Researcher: The binder covers a stretch of beta strands on the PH domain of mouse beta-2-syntrophin, along with a neighbouring loop and helix. Tryptophans dot this surface.

The target sequence is: EVKHIAWLAEQAKLDGGRQQWRPVLMAVTEKDLLLYDCMPWTRDAWASPCHSYPLVATRLVHSGSGCRSPSLGSDLTFATRTGSRQGIEMHLFRVETHRDLSTWTRILVQGCH

The starting design, a 63-residue minibinder, is: SEEEDAFELMRAQNKIIEKIPIEALEKGDPSLGIKIIKEVAKETKNPFVKKYFEKQLKELEAQ

Modelled complex:
């Protein structure tokens, strides 16, 4: 059921416009993009993600894997957009390596259609 | 720095993920979690990451 799971960083916005990267566990299933703040070591913890974004309503809107400008530094981020009745949510994520970025990009492109 | 500590924590947490089959993680096994966190915490030199894992162990062992 889980297609890919790994820890990465999610952008958190602080007062004054400062950015902070906080660790999250991201899991992609057939239907959902799931985020957890802690490792879910019990079945109940697995059932209670901090966020659940349906893949059918989610799109990958940025990935640094297509970046061809190494002189600007590495872009190890990707961003998602999820639509709902409450509006649109945008989320920015960061990984450590280009290999990790490519893996998430492929998984999300395939999962979000 | 704060960013470096966050990324070292992410790296250590991914070592935990690498040590378990996904199927075992999905079923839930707090005893396996305690065992693996102890292993990774012993190998971790960063004090911030060690302190984080010590806190997680206390929470798991209290359940």

How do they fit together?

Modeller: Every structure and binding outcome here is predicted by computation, not measured. The binder's first helix lies across the strands, where its N14 hydrogen bonds to the backbone of target W7, and its E3 and R11 form salt bridges with target R94 and E96, respectively. Its other helices gather around target W41 and W46. Each variant is made from the best design so far and compared with it.

Researcher: Binder G33, in helix 3, grazes target W41, while binder F53, in helix 4, has no lasting target contact. Does G33A/F53L leave affinity intact?

Modeller: No, predicted affinity drops, so the starting design stays. A33 rests against target W41, but binder I16 loses target M39 and W41, and binder A6 loses target P23. The helices may settle differently, through either edit.

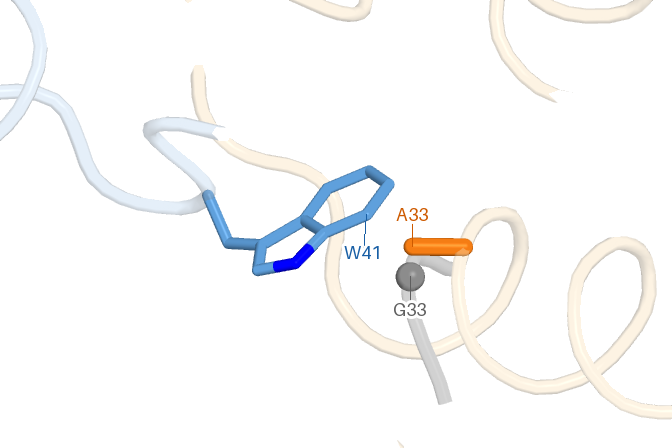
G33A beside target W41, with the old side chain gray, the new one orange and the target blue. Each close-up shows one of several predicted models, with close polar atoms joined by dashes; the text goes by what most predictions agree on, which may be fewer bonds.

Researcher: Binder M10 touches target L8, A9 and E96, binder N14 bonds to target W7, and binder L60 meets target W41. What is the verdict on M10F/N14L/L60W?

Modeller: Strongly detrimental, by prediction. No reliable bound arrangement emerges, so there are no new contacts to read. Leucine cannot make asparagine's side-chain hydrogen bond, and the aromatic rings may crowd the interface.

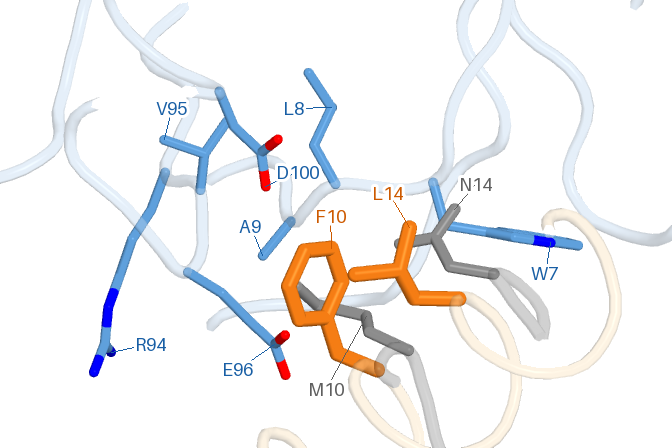
M10F and N14L near target W7, L8, A9 and E96.

Researcher: Binder E26, in helix 2, lies against target V2 and W46. It changes along with the binder's N14 and G33, beside target W7 and W41. After N14I/E26L/G33W, how well does the binder bind?

Modeller: Probably far less well, and its modelled placement is uncertain. Losing the bond to the target's backbone could matter, as could putting tryptophan in a space that held only glycine.

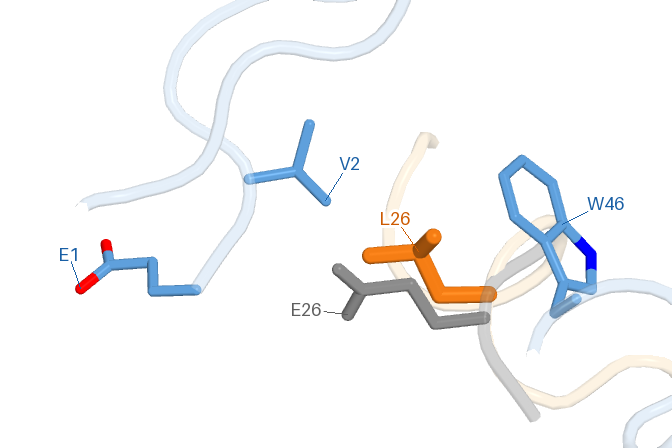
E26L beside target E1, V2 and W46.

Researcher: Binder E3 touches target W21 and pairs with R94. The binder's L25 contacts target M39, W41 and W46, with a backbone hydrogen bond to the last, and binder Q63 brushes target T42. Which way does E3S/L25Y/Q63S shift affinity?

Modeller: Sharply downward, in the prediction. Y25 keeps the same neighbours without the hydrogen bond, S3 only skims target W21, and S63 has no stable partner. Binder A6 and I16 also lose contacts. The missing salt bridge and hydrogen bond plausibly both contribute.

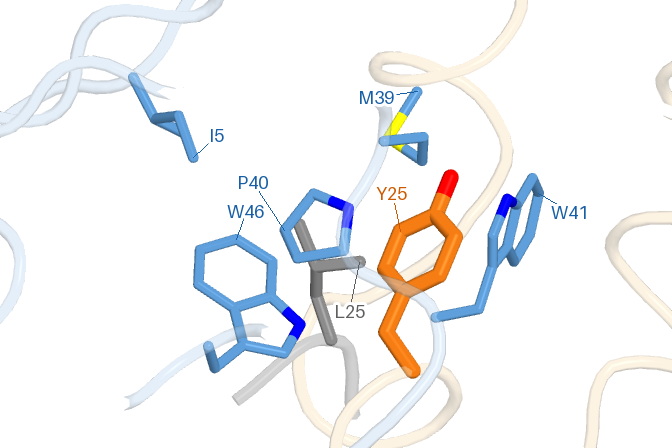
L25Y among target I5, M39, P40, W41 and W46.

Researcher: Binder M10 sits over target L8, A9 and E96, binder Q13 against target W7, and binder L60 against target W41. Does affinity survive M10W/Q13V/L60I?

Modeller: No, computed affinity falls steeply, with no dependable pose. Tryptophan may be too large for position 10, and valine is a poor helix former, but these effects cannot be separated.

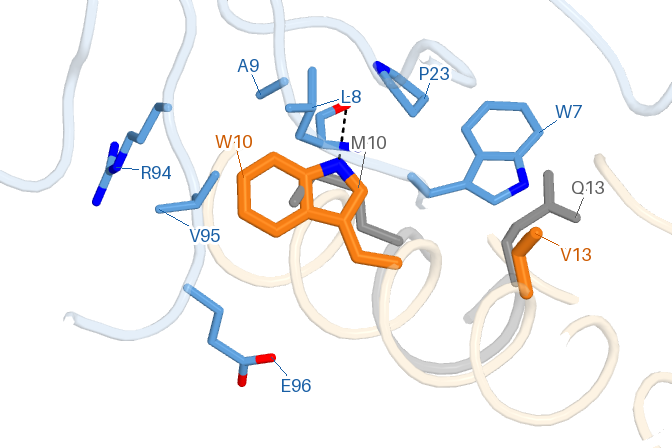
M10W and Q13V near target W7, L8, A9 and P23.

Researcher: Binder E3 pairs with target R94, while binder K27 and Q63 lightly touch target R43 and T42, respectively. Your verdict on E3R/K27Y/Q63V?

Modeller: Detrimental to predicted binding. Y27 remains marginal and V63 makes no steady contact. R3 puts a positive charge close to target R94, so attraction turning into repulsion is a likely cause.

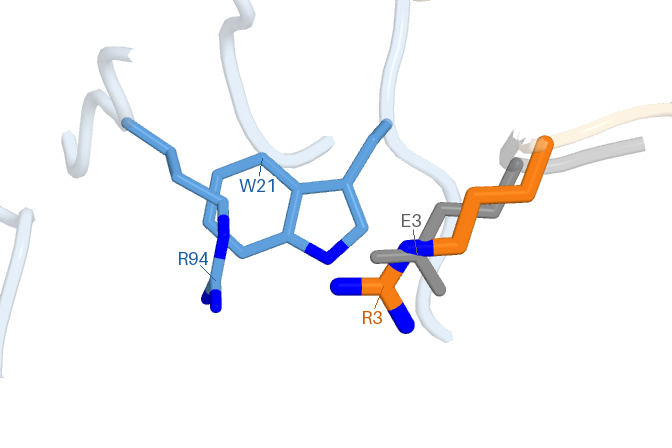
E3R beside target W21 and R94.

Researcher: Binder I17, in helix 1, nestles against the target's L25 and M39, and binder E3 meets target W21 and R94. How well does the design bind after E3L/I17Y?

Modeller: Much less well is the expectation, and the binder finds no convincing position. Leucine cannot form the salt bridge, and tyrosine may overfill the hydrophobic site that holds isoleucine.

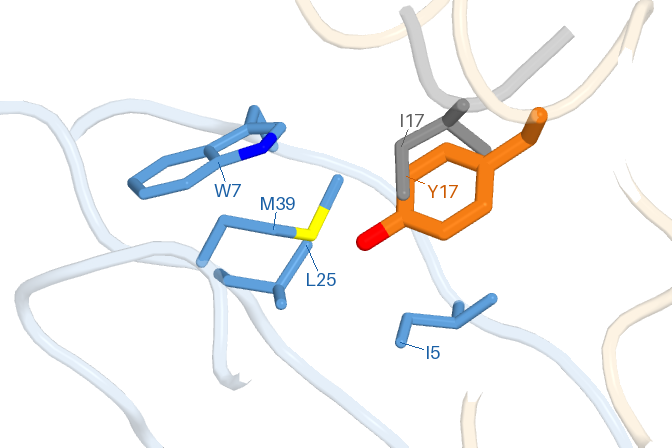
I17Y among target I5, W7, L25 and M39.

Researcher: Binder I17 contacts target L25 and M39, binder E26 contacts target V2 and W46, and binder Q56, in helix 4, just reaches target C38. Predict the direction for I17T/E26W/Q56Y.

Modeller: Downward; modelled affinity drops. New hydrogen bonds join T17 to target W7, Y56 to target W41 and the M39 backbone, and binder N14 to target E96. However, W26 keeps only target W46, and binder A6 and I16 lose their packing. Polar groups must shed water to bond, so the additions may not repay the lost hydrophobic contact. The starting design still stands.

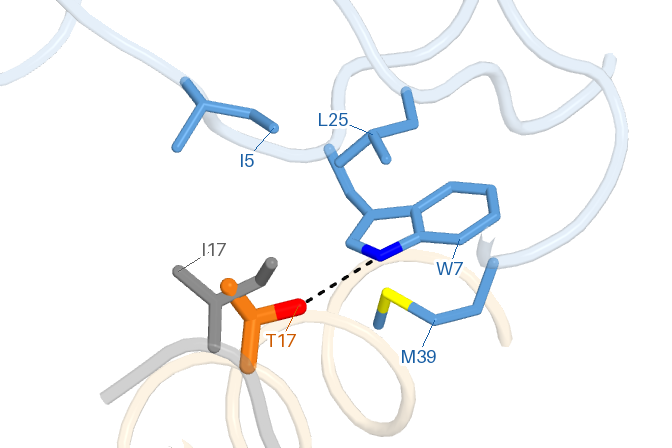
I17T among target I5, W7, L25 and M39.

Researcher: In helix 1, binder M10 touches target L8, A9 and E96, and binder Q13 leans on target W7. Does M10I/Q13L leave affinity where it is?

Modeller: No, predicted affinity actually increases. I10 contacts target W7, L8, A9 and P23, L13 stays on target W7, and binder I17 gains target I5. Compact hydrophobic side chains seem to suit this strand surface, although binder A6 loses target P23 and binder L25 loses its backbone bond. Both edits carry forward into the best design so far.

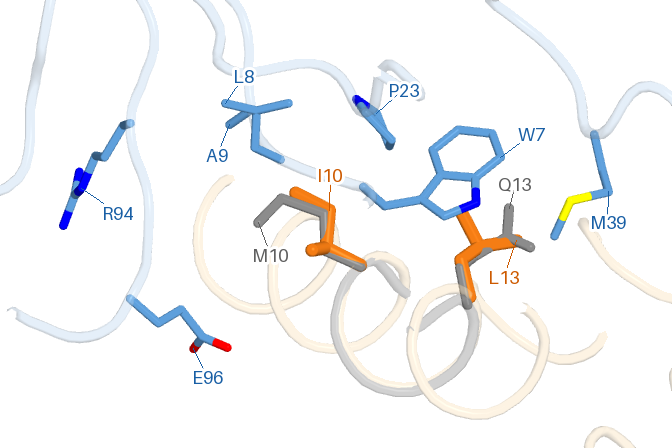
M10I and Q13L near target W7, L8, A9 and P23.

Researcher: Binder I22, in helix 2, now touches target V2, I5 and W46. Binder G33 grazes target W41, and binder K55 has no regular target partner. What is the verdict on I22L/G33S/K55R?

Modeller: Beneficial, by prediction. L22 keeps the same neighbours and R55 stays unengaged, while S33 lies against target W41 and hydrogen bonds to its backbone. Binder L25 regains its bond to target W46, and binder Y52 bonds to the backbone of target M39, though binder I16 and I17 lose contacts. Better anchoring of the target's loop may explain the gain, but no edit is isolated. All three join the best design so far.

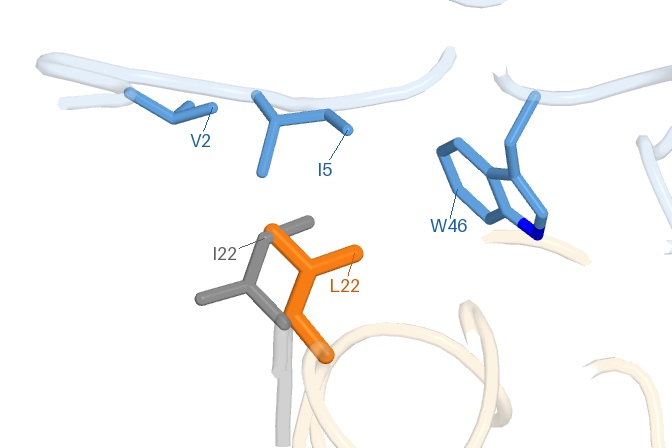
I22L beside target V2, I5 and W46.

Researcher: Binder F7 covers target A9, R94 and E96, binder L13 touches target W7, and binder E43, in helix 3, has no steady target contact. After F7R/L13Q/E43K, how well does it bind?

Modeller: Probably less well, according to the prediction, so the edits are dropped. R7 forms a salt bridge with target E96 but approaches the positive R94. Q13 still meets target W7, and K43 remains unengaged. Binder E3, L9 and L22 lose some packing while binder I20 and L25 gain some. These mixed changes identify no single cause.

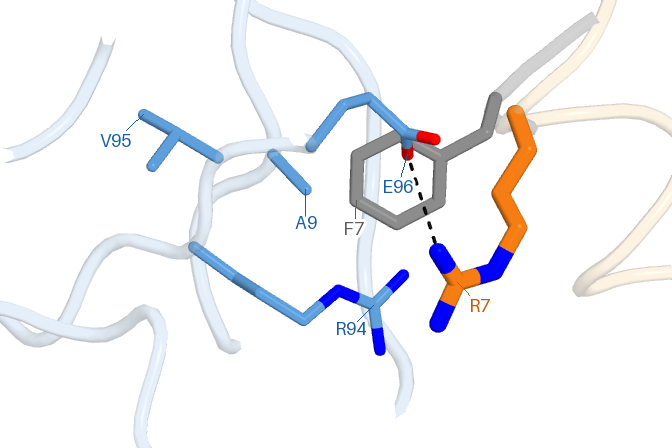
F7R near target A9, R94, V95 and E96.

Researcher: Binder L13 rests on target W7, and binder Q56 now both touches and hydrogen bonds to target W41. Which way does L13Q/Q56T move affinity?

Modeller: Neither way; predicted affinity is about unchanged, and the best design so far stays. Both new residues keep their tryptophan neighbours, although T56 lacks the hydrogen bond. That bond appears dispensable, as does leucine at position 13.

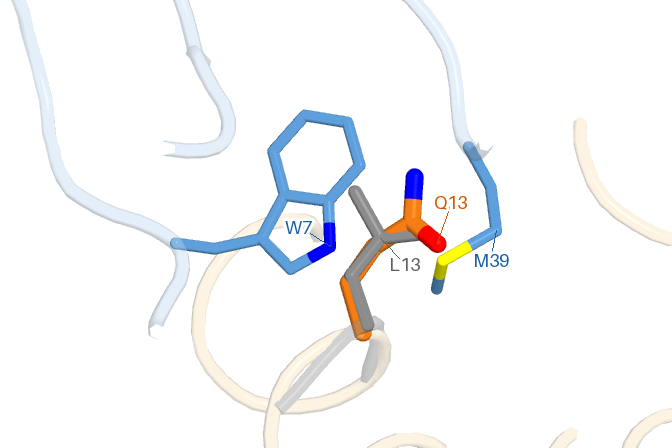
L13Q beside target W7 and M39.

Researcher: Binder I37, in helix 3, and Q56 both press against target W41, the glutamine also bonding to it. Does I37V/Q56T leave affinity intact?

Modeller: Yes, computed affinity holds, without a gain to carry forward. Both shorter side chains still reach target W41, which may be enough, even though binder I36 loses that contact and binder Y52 loses its hydrogen bond.

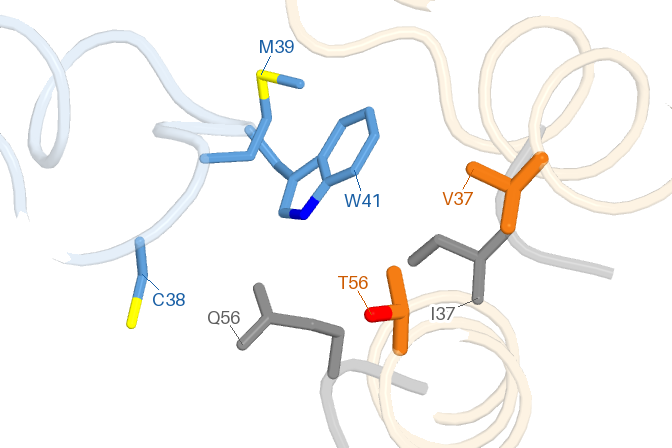
Q56T and I37V near target C38, M39 and W41.

Researcher: Binder I17 sits against target L25 and M39, and binder K27 skims target R43. Your verdict on I17L/K27A?

Modeller: Neutral in the prediction, so neither is kept. L17 contacts target I5, A6 and W7 instead, and A27 remains at the fringe. One set of hydrophobic contacts apparently substitutes for another.

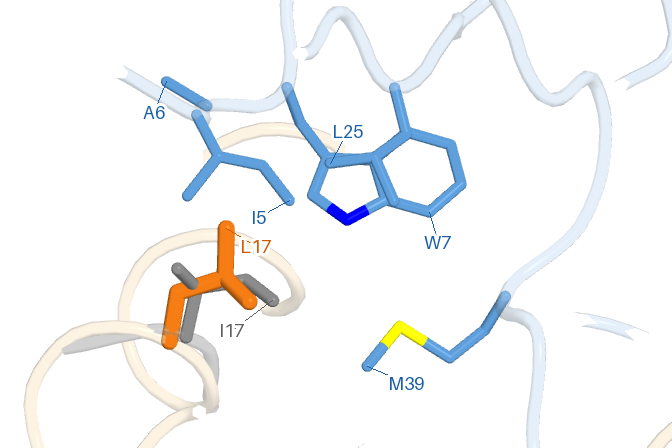
I17L among target I5, A6, W7, L25 and M39.

Researcher: Binder E3 still meets target W21 and R94, and binder N14 holds the backbone of target W7. How well does the design bind after E3D/N14Y?

Modeller: Far less well, by prediction, with no trustworthy pose. Aspartate retains the charge but shortens its reach, while tyrosine replaces a small amide with a large ring. Every variant that replaces N14 fares badly, suggesting that its bond matters, though other edits always accompany the change.

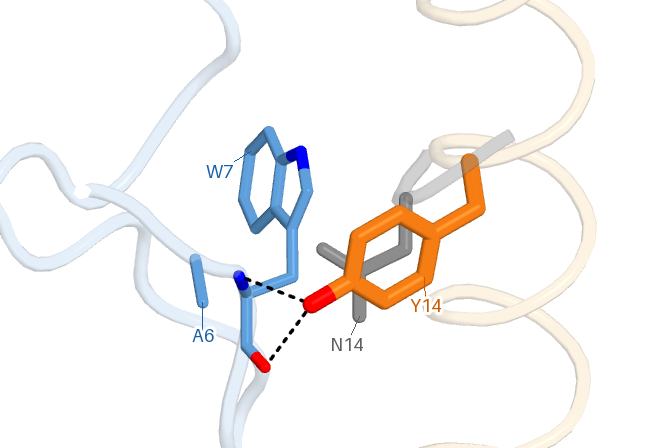
N14Y beside target A6 and W7.

Researcher: Binder A6 brushes target W21 and P23, and binder R11 lies against target E96 in a salt bridge. Predict the direction for A6N/R11Y.

Modeller: Downward; expected affinity drops, and the edits are set aside. N6 bonds to the backbone of target W21 and contacts P23, but Y11 hardly reaches target E96. Binder I36 and Y52 also lose contacts, while others form. The lost salt bridge may outweigh the gains.

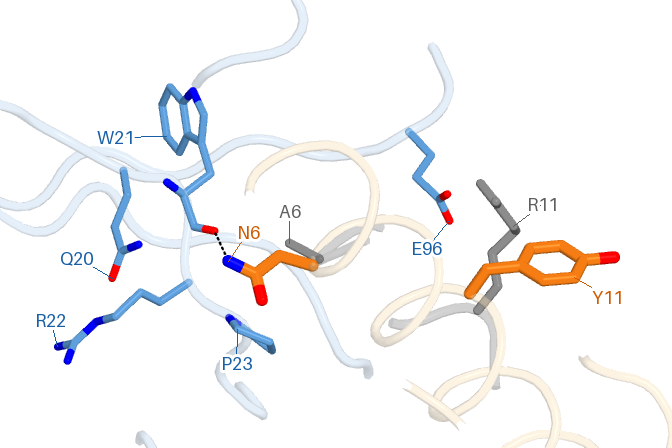
A6N and R11Y near target W21, P23 and E96.

Researcher: Binder F7 touches target A9, R94 and E96, binder L13 touches target W7, and binder I17 touches target L25 and M39. Does F7R/L13Q/I17L preserve affinity?

Modeller: Yes, modelled affinity is about the same, so the best design so far stays. R7 again pairs with target E96 close to R94, Q13 meets target W7, and L17 contacts target A6, W7 and M39. Attraction and repulsion at R7 may roughly balance. The earlier F7R/L13Q variant has E43K instead of I17L, so L17 may compensate here, or K43 may hurt there.

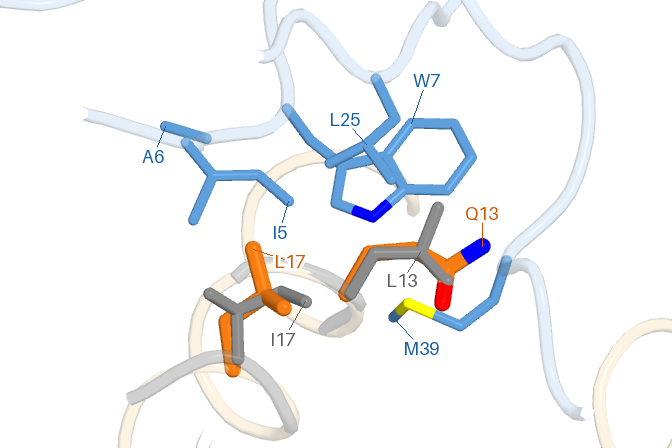
I17L and L13Q among target I5, A6, W7, L25 and M39.

Researcher: Which design comes out best overall?

Modeller: The one carrying M10I/Q13L/I22L/G33S/K55R, which has a confidently modelled interface and is predicted to bind better than the start.

Its sequence is: SEEEDAFELIRALNKIIEKIPLEALEKGDPSLSIKIIKEVAKETKNPFVKKYFERQLKELEAQ

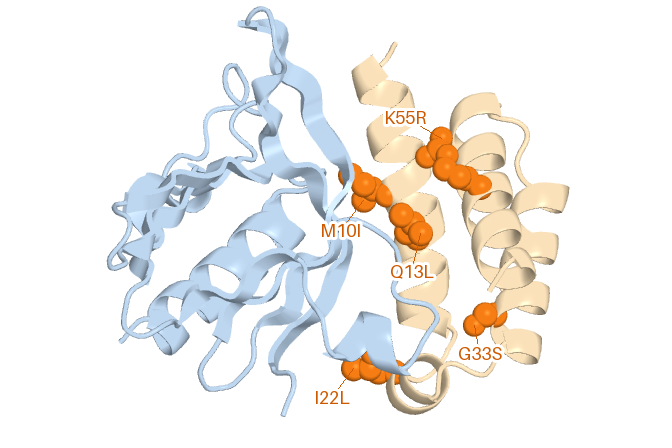
The final complex, with the target pale blue, the binder pale orange and side chains that differ from the start as orange spheres.

Researcher: What does this target want from a binder?

Modeller: Along the strands, the predictions favor compact hydrophobic side chains on the binder: isoleucine at 10 and isoleucine or leucine at 17, while 13 accepts leucine or glutamine. They also favor keeping binder N14 for the backbone of target W7, binder E3 for target R94, and binder R11 for target E96.

Around target W41 and W46, they favor leucines at binder positions 22 and 25, a small hydrogen-bonding serine at 33, and aliphatic packing from 36, 37 and 60. Shorter side chains are tolerated at 37 and 56.

They disfavor aromatic replacements at binder positions 10, 14, 17, 25 and 33, breaking either salt bridge, and trading hydrophobic packing for extra hydrogen bonds. Because every variant combines edits, each preference for a single position remains an inference.